# Mutating a nanobody against an Actinomycetes PH domain-containing protein

The target was a PH domain-containing protein from Actinomycetes.

Target sequence: MISWLRRALARLGGGVPLPEGFDGALDAEERVLASAASARGALVATNRGLWVPGESGARRIGWHLLNRAVWRDGVLVLTEAEEYRRVDGAVLLRDLPRRRFRLDRSGRLPDVVHARVTGSIKSTQYRELSVGGARFVRRRVPGVDGTVLQVRPDRETDEDALAEYAREVARRLEREEHGVG

Starting nanobody, numbered sequentially along the chain: EVQLVESGGGVVQPGGSLRLSCAASGFTISSRPMYWYRQAAGIERELIASIAPGGITTYVDSVKGRFTISRDNSENTMYLQMNSLRAEDTGLYYCAADKDGGLFDPDEKAFYYWGQGTLVTVSS

Structure prediction before any mutation:
């Protein structure tokens, strides 16, 4: 009796309820960490990403695809990235237009967003090329073992030269991770 | 005006400990995420630890379990306790804060206020 009650109370104290009207379809192993309401719908942070209102209902942005989030004066401003080009072992990212969400009661959401985005970064390095340069970021992908090599070019960068260089970087990192001589 | 001033660096033997301080002025350190970065010779600055306004901390794998970020809001000061130091921990250590109160962007150094750094040398 007492042991089961103690366990039940611990579970109740750890749960985070879903916001009313949230229409996202969580994965089976997806856990809600924090949520906050906005005028356009709820933001819901999980172990898999940040659910935001979209044109066709809630959609999830993986933590590895958030490049920046700003929390200031009750407004969350997000910079999502998209994968626009793939090369062997790496993906090129570009920033999408910023989105702004005024949050009525933010709770733990800003802290969780910060922790999850920063926690997705395994390493980051900048590389200069003959024209421009790019940032190379190893990111943990939620729900997947291992990392992805993301490449964020500067505006002036020659992307064909970058793609060729990124393949070389990816091969080098793969050897280092797997110890192949 | 915003200022960040690091202190506590020095020379230490492998296995030793140091505690770095970052004194902030011009803002309240709990009002935005705070960061520690380090820069080894020939390498750009790398993020090593962060603390969110609500106190959630993050660490890169190479320092997890050895370094502890913390803050003292009454002194408006952030700390980095570094234990079990290794030769590869040698470098210039910077504290940083996002100018906008941002939650993170490892590529946007221009969006941060930076200290001038404090040198840590781990050598026999």
């Amino acid at each position: 009796m007492i042991s089961w009650l103690r366990r039940a109370l611990a579970r109740l104290g750890g749960g985070v309820p879903l916001p009313e009207g949230f229409d996202g379809a969580l994965d089976a192993e997806e856990r809600v960490l924090a949520s906050a309401a906005s005028a356009r719908g709820a933001l819901v942070a999980t172990n898999r990403g940040l659910w935001v209102p979209g044109e066709s209902g809630a959609r999830r942005i993986g933590w590895h695809l958030l490049n920046r989030a700003v929390w200031r004066d009750g407004v969350l401003v997000l910079t999502e990235a998209e994968e626009y080009r793939r090369v062997d072992g790496a993906v090129l990212l570009r920033d999408l237009p910023r989105r702004r969400f005024r949050l009525d009661r933010s709770g733990r959401l800003p802290d969780v967003v910060h922790a999850r985005v920063t926690g997705s970064i395994k390493s980051t390095q900048y590389r200069e090329l003959s024209v421009g340069g790019a940032r190379f970021v190893r990111r943990r992908v939620p729900g997947v073992d291992g990392t992805v090599l993301q490449v964020r070019p500067d505006r002036e960068t020659d992307e064909d030269a970058l793609a060729e260089y990124a393949r070389e970087v990816a091969r080098r990192l793969e050897r280092e991770e797997h110890g192949v001589g | 005006e915003v200022q960040l001033v690091e202190s506590g660096g020095g020379v230490v033997q492998p296995g030793g400990s140091l505690r770095l301080s970052c004194a902030a002025s011009g803002f309240t350190i709990s009002s935005r995420p705070m960061y520690w970065y380090r820069q080894a010779a020939g390498i750009e600055r790398e993020l090593i630890a962060s603390i969110a306004p609500g106190g959630i901390t993050t660490y890169v794998d190479s320092v997890k379990g050895r370094f502890t970020i913390s803050r003292d809001n009454s002194e408006n000061t952030m700390y980095l306790q570094m234990n079990s130091l290794r030769a590869e921990d040698t470098g210039l250590y910077y504290c940083a804060a996002d100018k906008d109160g941002g939650l993170f962007d490892p590529d946007e150094k221009a969006f941060y206020y930076w200290g001038q750094g404090t040198l840590v040398t781990v050598s026999s």

Every structure described here, and every gain or loss in binding, was estimated by computation rather than measured.

## Candidate 1: S50Y

S50Y, in CDR2, scored far below the starting design, which served as the baseline. Ser50 had only grazed target His114 and Thr118, and with tyrosine there the model could not place the nanobody reliably. The ring may have been too large for the space against that helix.

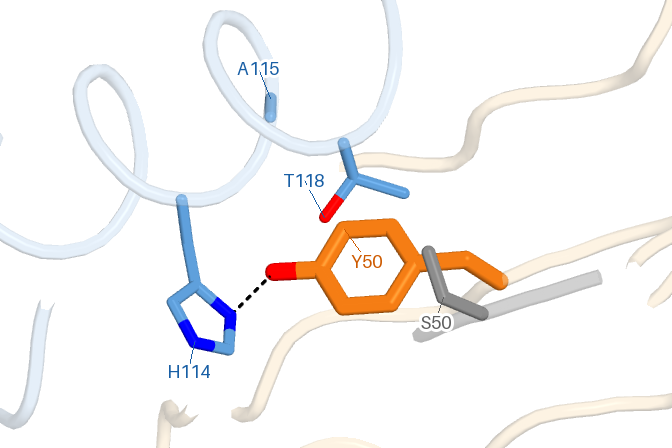
S50Y near target His114, Ala115 and Thr118, with the old side chain in gray, the new one in orange and target residues in blue. Here and below, any dashes link polar atoms that lie close in one sampled model; the description keeps to bonds found in a majority of the models.

## Candidate 2: I56Y

I56Y, also in CDR2, was predicted to weaken binding. Ile56 had rested against target Asp111, Val112 and Ala115. The tyrosine version gave no trustworthy complex, so a poor fit of the longer, aromatic side chain was only a guess.

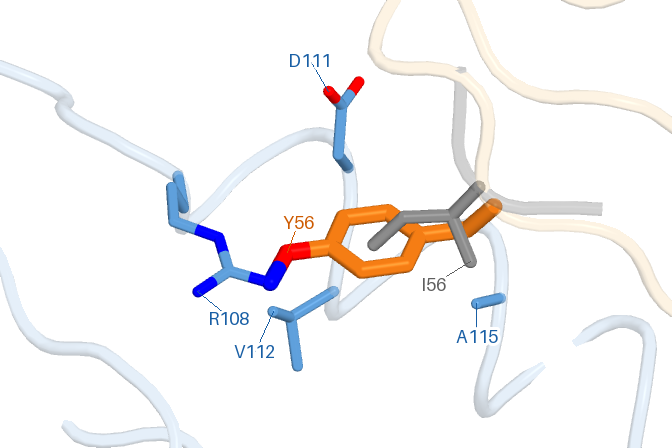
I56Y beside target Arg108, Asp111, Val112 and Ala115.

## Candidate 3: P106N, D107P and F111W

Together, P106N, D107P and F111W in CDR3 made binding less likely, by the model. Pro107 still touched target Arg135 but could not replace the salt bridges from Asp107 to Arg135 and Arg152. Binder position 106 stayed peripheral, and Trp111 met target Arg68 as Phe111 had. Lost charge pairing may have contributed, though the mutations were not separated.

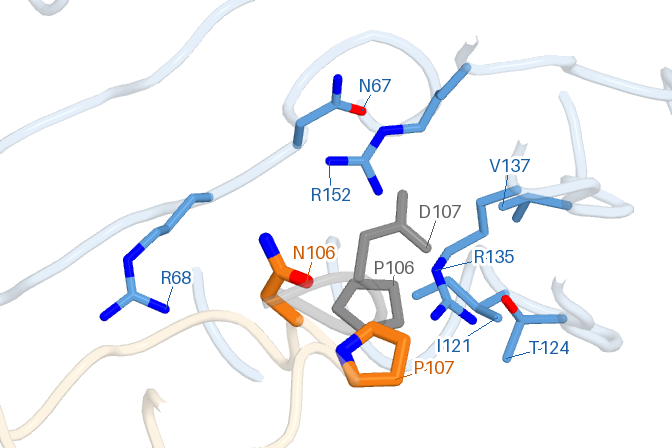
D107P and P106N among target residues including Asn67, Arg68, Arg135 and Arg152.

## Candidate 4: A52S and D107W

A52S with D107W was predicted to strengthen binding, and both were carried into a new baseline. In CDR2, Ser52 kept alanine's contacts with target Asp111 and His114 and added a hydrogen bond to Asp111.

In CDR3, Trp107 gave up two salt bridges but lay across target Asn67, Leu93, Arg135, Val137, Gln150 and Arg152, hydrogen bonding to Asn67. Arginine offers a flat head and an aliphatic stem as well as a charge, so a broad indole could plausibly make up for the lost acid.

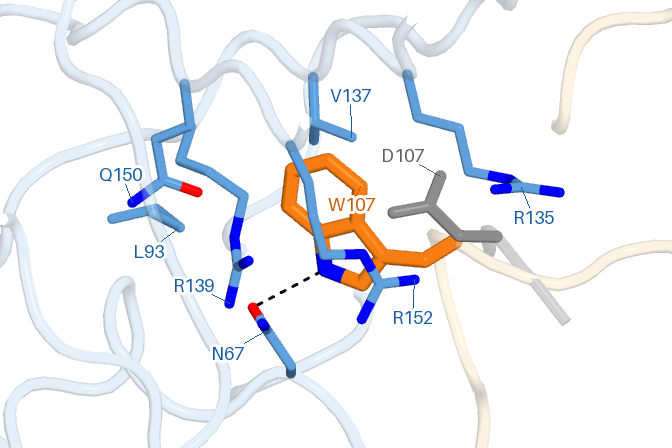
D107W with target Asn67, Leu93, Arg135, Val137, Arg139, Gln150 and Arg152.

## Candidate 5: P53R, G102I and L103F

The combination of P53R, G102I and L103F scored above the baseline and replaced it. Arg53 in CDR2 formed a salt bridge with target Asp111, which proline had hardly reached. In CDR3, Leu103 had been the residue against target Trp71 and His114. Now Ile102 took that role, also touching Pro110 and pairing its backbone with that of Trp71, while Phe103 lay on target Val70.

The nanobody shifted, bringing framework Val60 and Asp61 against target Lys122 and drawing Ser52 away from the helix. With so much rearranged, this comparison could not credit any one mutation.

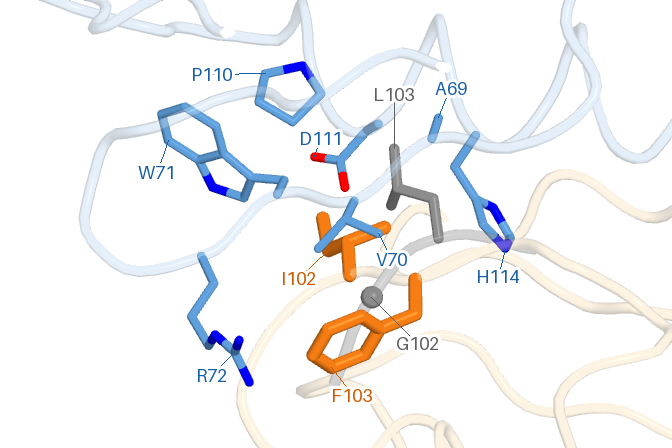
L103F and G102I near target Val70, Trp71, Pro110, His114 and their neighbors.

## Candidate 6: D100N and W107D

D100N and W107D, both in CDR3, were predicted to weaken binding sharply. Asn100 gained a hydrogen bond to target Arg72, and Asp107 a salt bridge to target Arg135, but the tryptophan's packing against target Thr124, Gln125 and Arg135 disappeared. Binder Asp61 also lost its backbone bond to target Lys122. The new polar contacts apparently did not cover those losses.

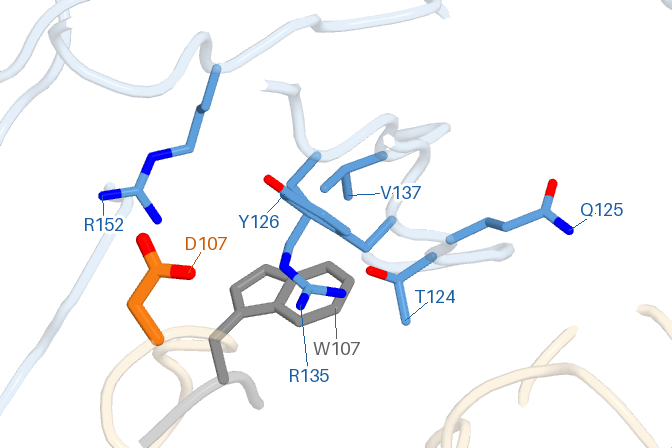
W107D facing target Thr124, Gln125, Tyr126, Arg135, Val137 and Arg152.

## Candidate 7: G54L

G54L made the nanobody more likely to bind, by the model, and joined the baseline. This CDR2 glycine had made no lasting contact, whereas leucine leaned on target Asp111. Elsewhere, binder Phe104 picked up a contact with target Arg68. Leucine cannot pair with a carboxylate, so the benefit probably came from covering more surface or from settling the loop.

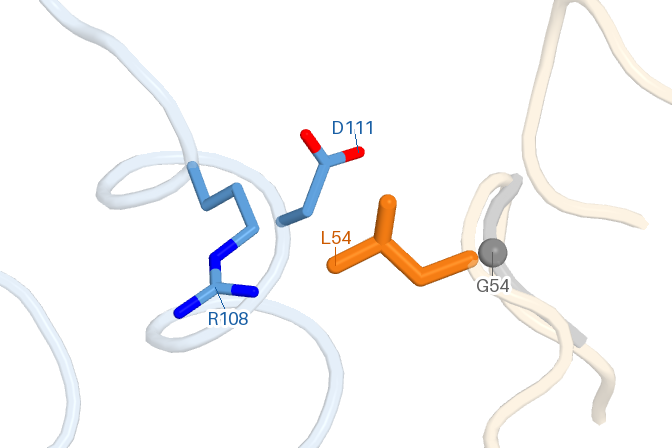
G54L next to target Arg108 and Asp111.

## Candidate 8: G101I and F111I

With G101I and F111I in CDR3, the design scored below the baseline. Ile101 merely brushed target Trp71, as glycine had. Binder Phe111 had covered target Arg68 and Val70, while Ile111 scarcely reached Arg68. Losing the ring against that strand seemed the likelier cause, although a branched residue at 101 could also have strained the loop.

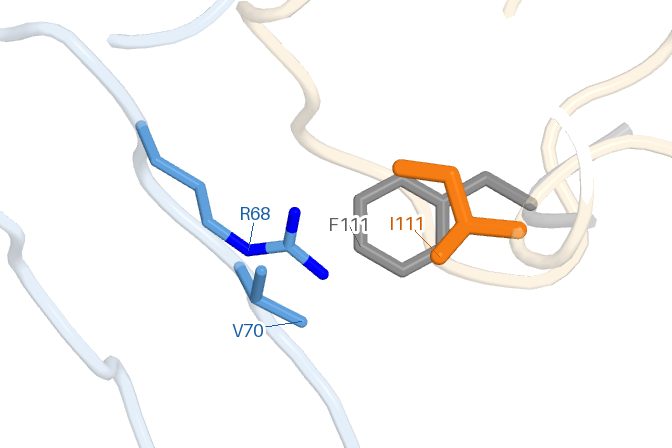
F111I opposite target Arg68 and Val70.

## Candidate 9: G101L and I102D

The model rated the CDR3 pair G101L and I102D much less likely to bind. Leu101 added almost no contact. Asp102 still touched target Trp71 and hydrogen bonded to it, but lost the backbone pairing and the packing against target Pro110 and His114. It also brought a negative charge close to target Asp111, so repulsion probably compounded the loss of hydrophobic surface.

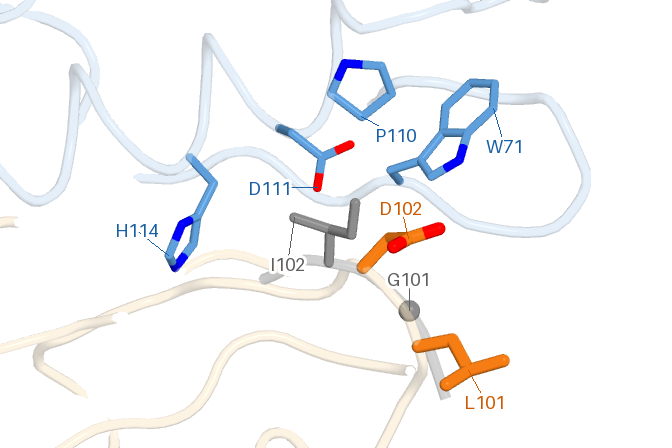
I102D and G101L with target Trp71, Pro110, Asp111 and His114.

## Candidate 10: Y35F

Predicted binding weakened with Y35F in CDR1. The ring stayed against target His114, but without the hydroxyl it could no longer hydrogen bond to that residue. Binder Phe104, Trp107 and Phe111 also lost some packing. As nothing else was mutated, the hydroxyl appeared to matter, perhaps by helping to hold the nanobody in register.

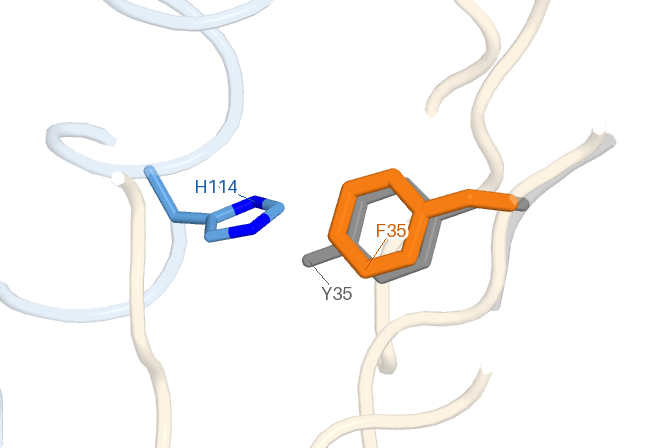
Y35F against target His114.

## Candidate 11: W107D

On its own, W107D scored below the baseline. Asp107 formed salt bridges with target Arg135 and Arg152, in place of an indole spread over target Thr124, Gln125, Arg135 and Val137. This isolated the preference for tryptophan and suggested that broad packing was worth more on these strands than charge pairing, despite their arginines.

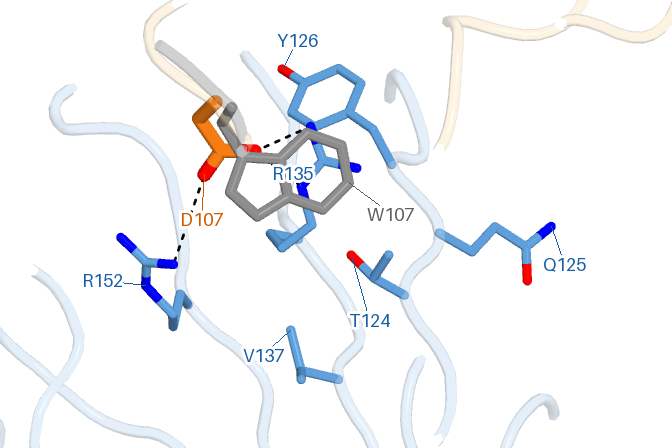
W107D alongside target Thr124, Gln125, Tyr126, Arg135, Val137 and Arg152.

## Candidate 12: P33N, L54Q and D105Y

P33N, L54Q and D105Y, one in each CDR, were predicted to weaken binding greatly. Asn33 remained against target His114, and Gln54 kept its contact with target Asp111 while adding a hydrogen bond. Tyr105 still met target Arg68 but lacked the aspartate's salt bridge. That loss was one possible cause, as was extra flexibility in CDR1 without its proline.

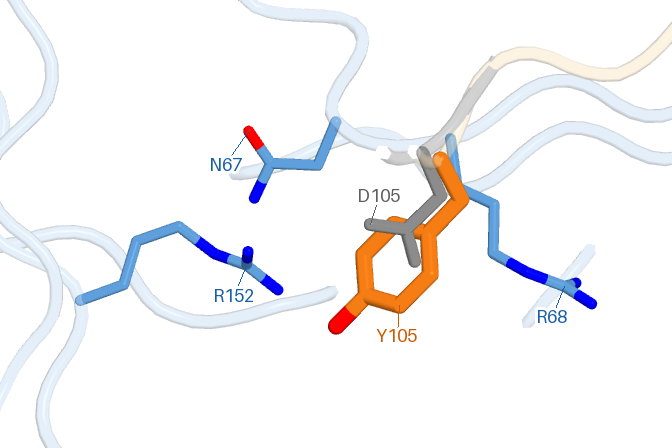
D105Y near target Asn67, Arg68 and Arg152.

## Candidate 13: T58Y

T58Y in CDR2 scored far below the baseline. Like threonine, Tyr58 sat against target Gly119, and it added a hydrogen bond to that residue's backbone. Farther away, binder Phe104 and Glu108 lost interactions with target Arg68, while framework Glu44 gained a salt bridge to target Arg135. These mixed changes did not explain so large a drop.

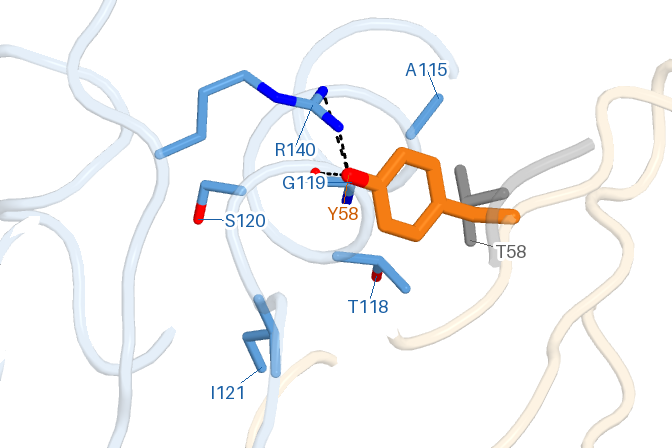
T58Y among target residues including Ala115, Thr118, Gly119 and Ser120.

## Candidate 14: S52K and F104G

S52K in CDR2 and F104G in CDR3 left the design far less likely to bind, by the model, and no dependable complex emerged. Ser52 had only skimmed target His114. Phe104, however, had spanned target Asn67, Arg68, Val117, Thr118 and Ile121, with a backbone bond to Ala69. Removing a ring between strand and helix probably removed an anchor, though the long, charged Lys52 may also have interfered.

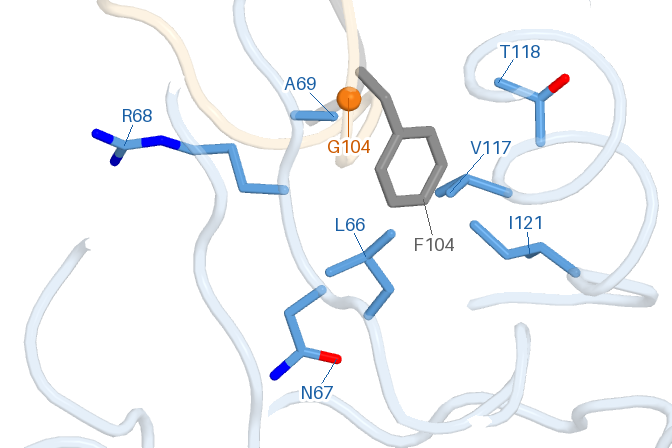
F104G with target Leu66, Asn67, Arg68, Ala69, Val117, Thr118 and Ile121.

## Candidate 15: I102G

The CDR3 reversion I102G was predicted to weaken binding severely. Glycine retained only glancing contacts, losing the packing against target Trp71, Pro110 and His114 and the backbone bond to Trp71, and the nanobody moved on the target. Since glycine can make the same backbone bond in principle, the isoleucine side chain had probably been holding the loop in position.

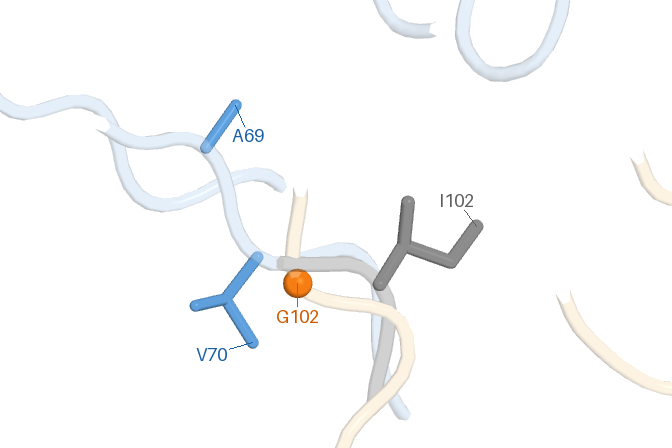
I102G near target Ala69 and Val70, with the old binder laid onto the new pose.

## Candidate 16: Y35S and F104E

Y35S combined with F104E scored below the baseline. Ser35 lost the tyrosine's packing and hydrogen bond with target His114. Glu104 formed a salt bridge with target Arg68 but gave up the contacts with target Val117, Thr118 and Ile121, and the binder changed position. The added charge pairing seemed a poor trade for the two rings.

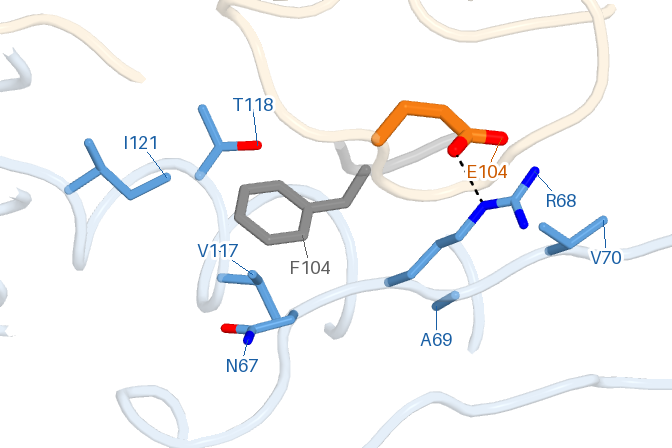
F104E beside target Asn67, Arg68, Ala69, Val70, Val117, Thr118 and Ile121.

## The final design and what the target favored

The best design was candidate 7, carrying A52S, P53R, G54L, G102I, L103F and D107W. It scored far above the starting nanobody, and its interface was predicted with confidence.

Final sequence: EVQLVESGGGVVQPGGSLRLSCAASGFTISSRPMYWYRQAAGIERELIASISRLGITTYVDSVKGRFTISRDNSENTMYLQMNSLRAEDTGLYYCAADKDGIFFDPWEKAFYYWGQGTLVTVSS

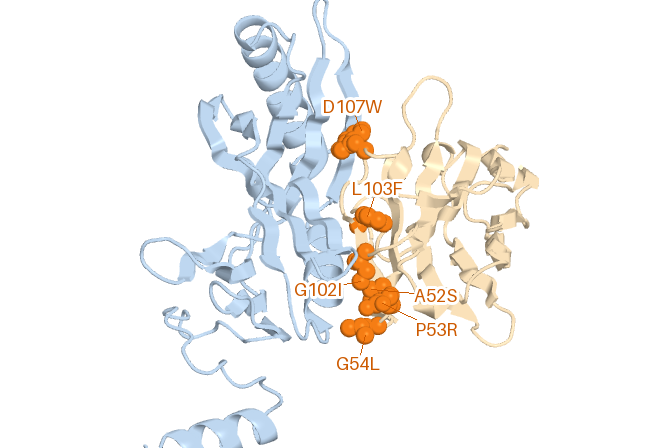
The whole final complex, with the target in pale blue, the binder in pale orange and the side chains that differ from the start as orange spheres.

The predictions favored a CDR3 that laid hydrophobic side chains on the target while pairing its backbone with the strand containing Ala69 and Trp71. Single mutations supported Ile102 against target Trp71, Pro110 and His114, and Trp107 over the strands around target Arg135. The rings of binder Phe104 and Phe111 also looked important, though they were only changed alongside other residues.

Along the target helix, the model preferred a tyrosine at binder position 35 to hydrogen bond with His114, and leucine over glycine at 54 beside Asp111. Complementary charges accompanied this packing, although none was tested alone: binder Arg53 paired with target Asp111, binder Asp100 with target Arg72, and binder Asp105 and Glu108 with target Arg68.

The predictions argued against tyrosine at binder positions 50, 56 and 58, against shrinking the main packing residues, and against exchanging those at 102, 104 or 107 for acids, even where a target arginine offered a salt bridge.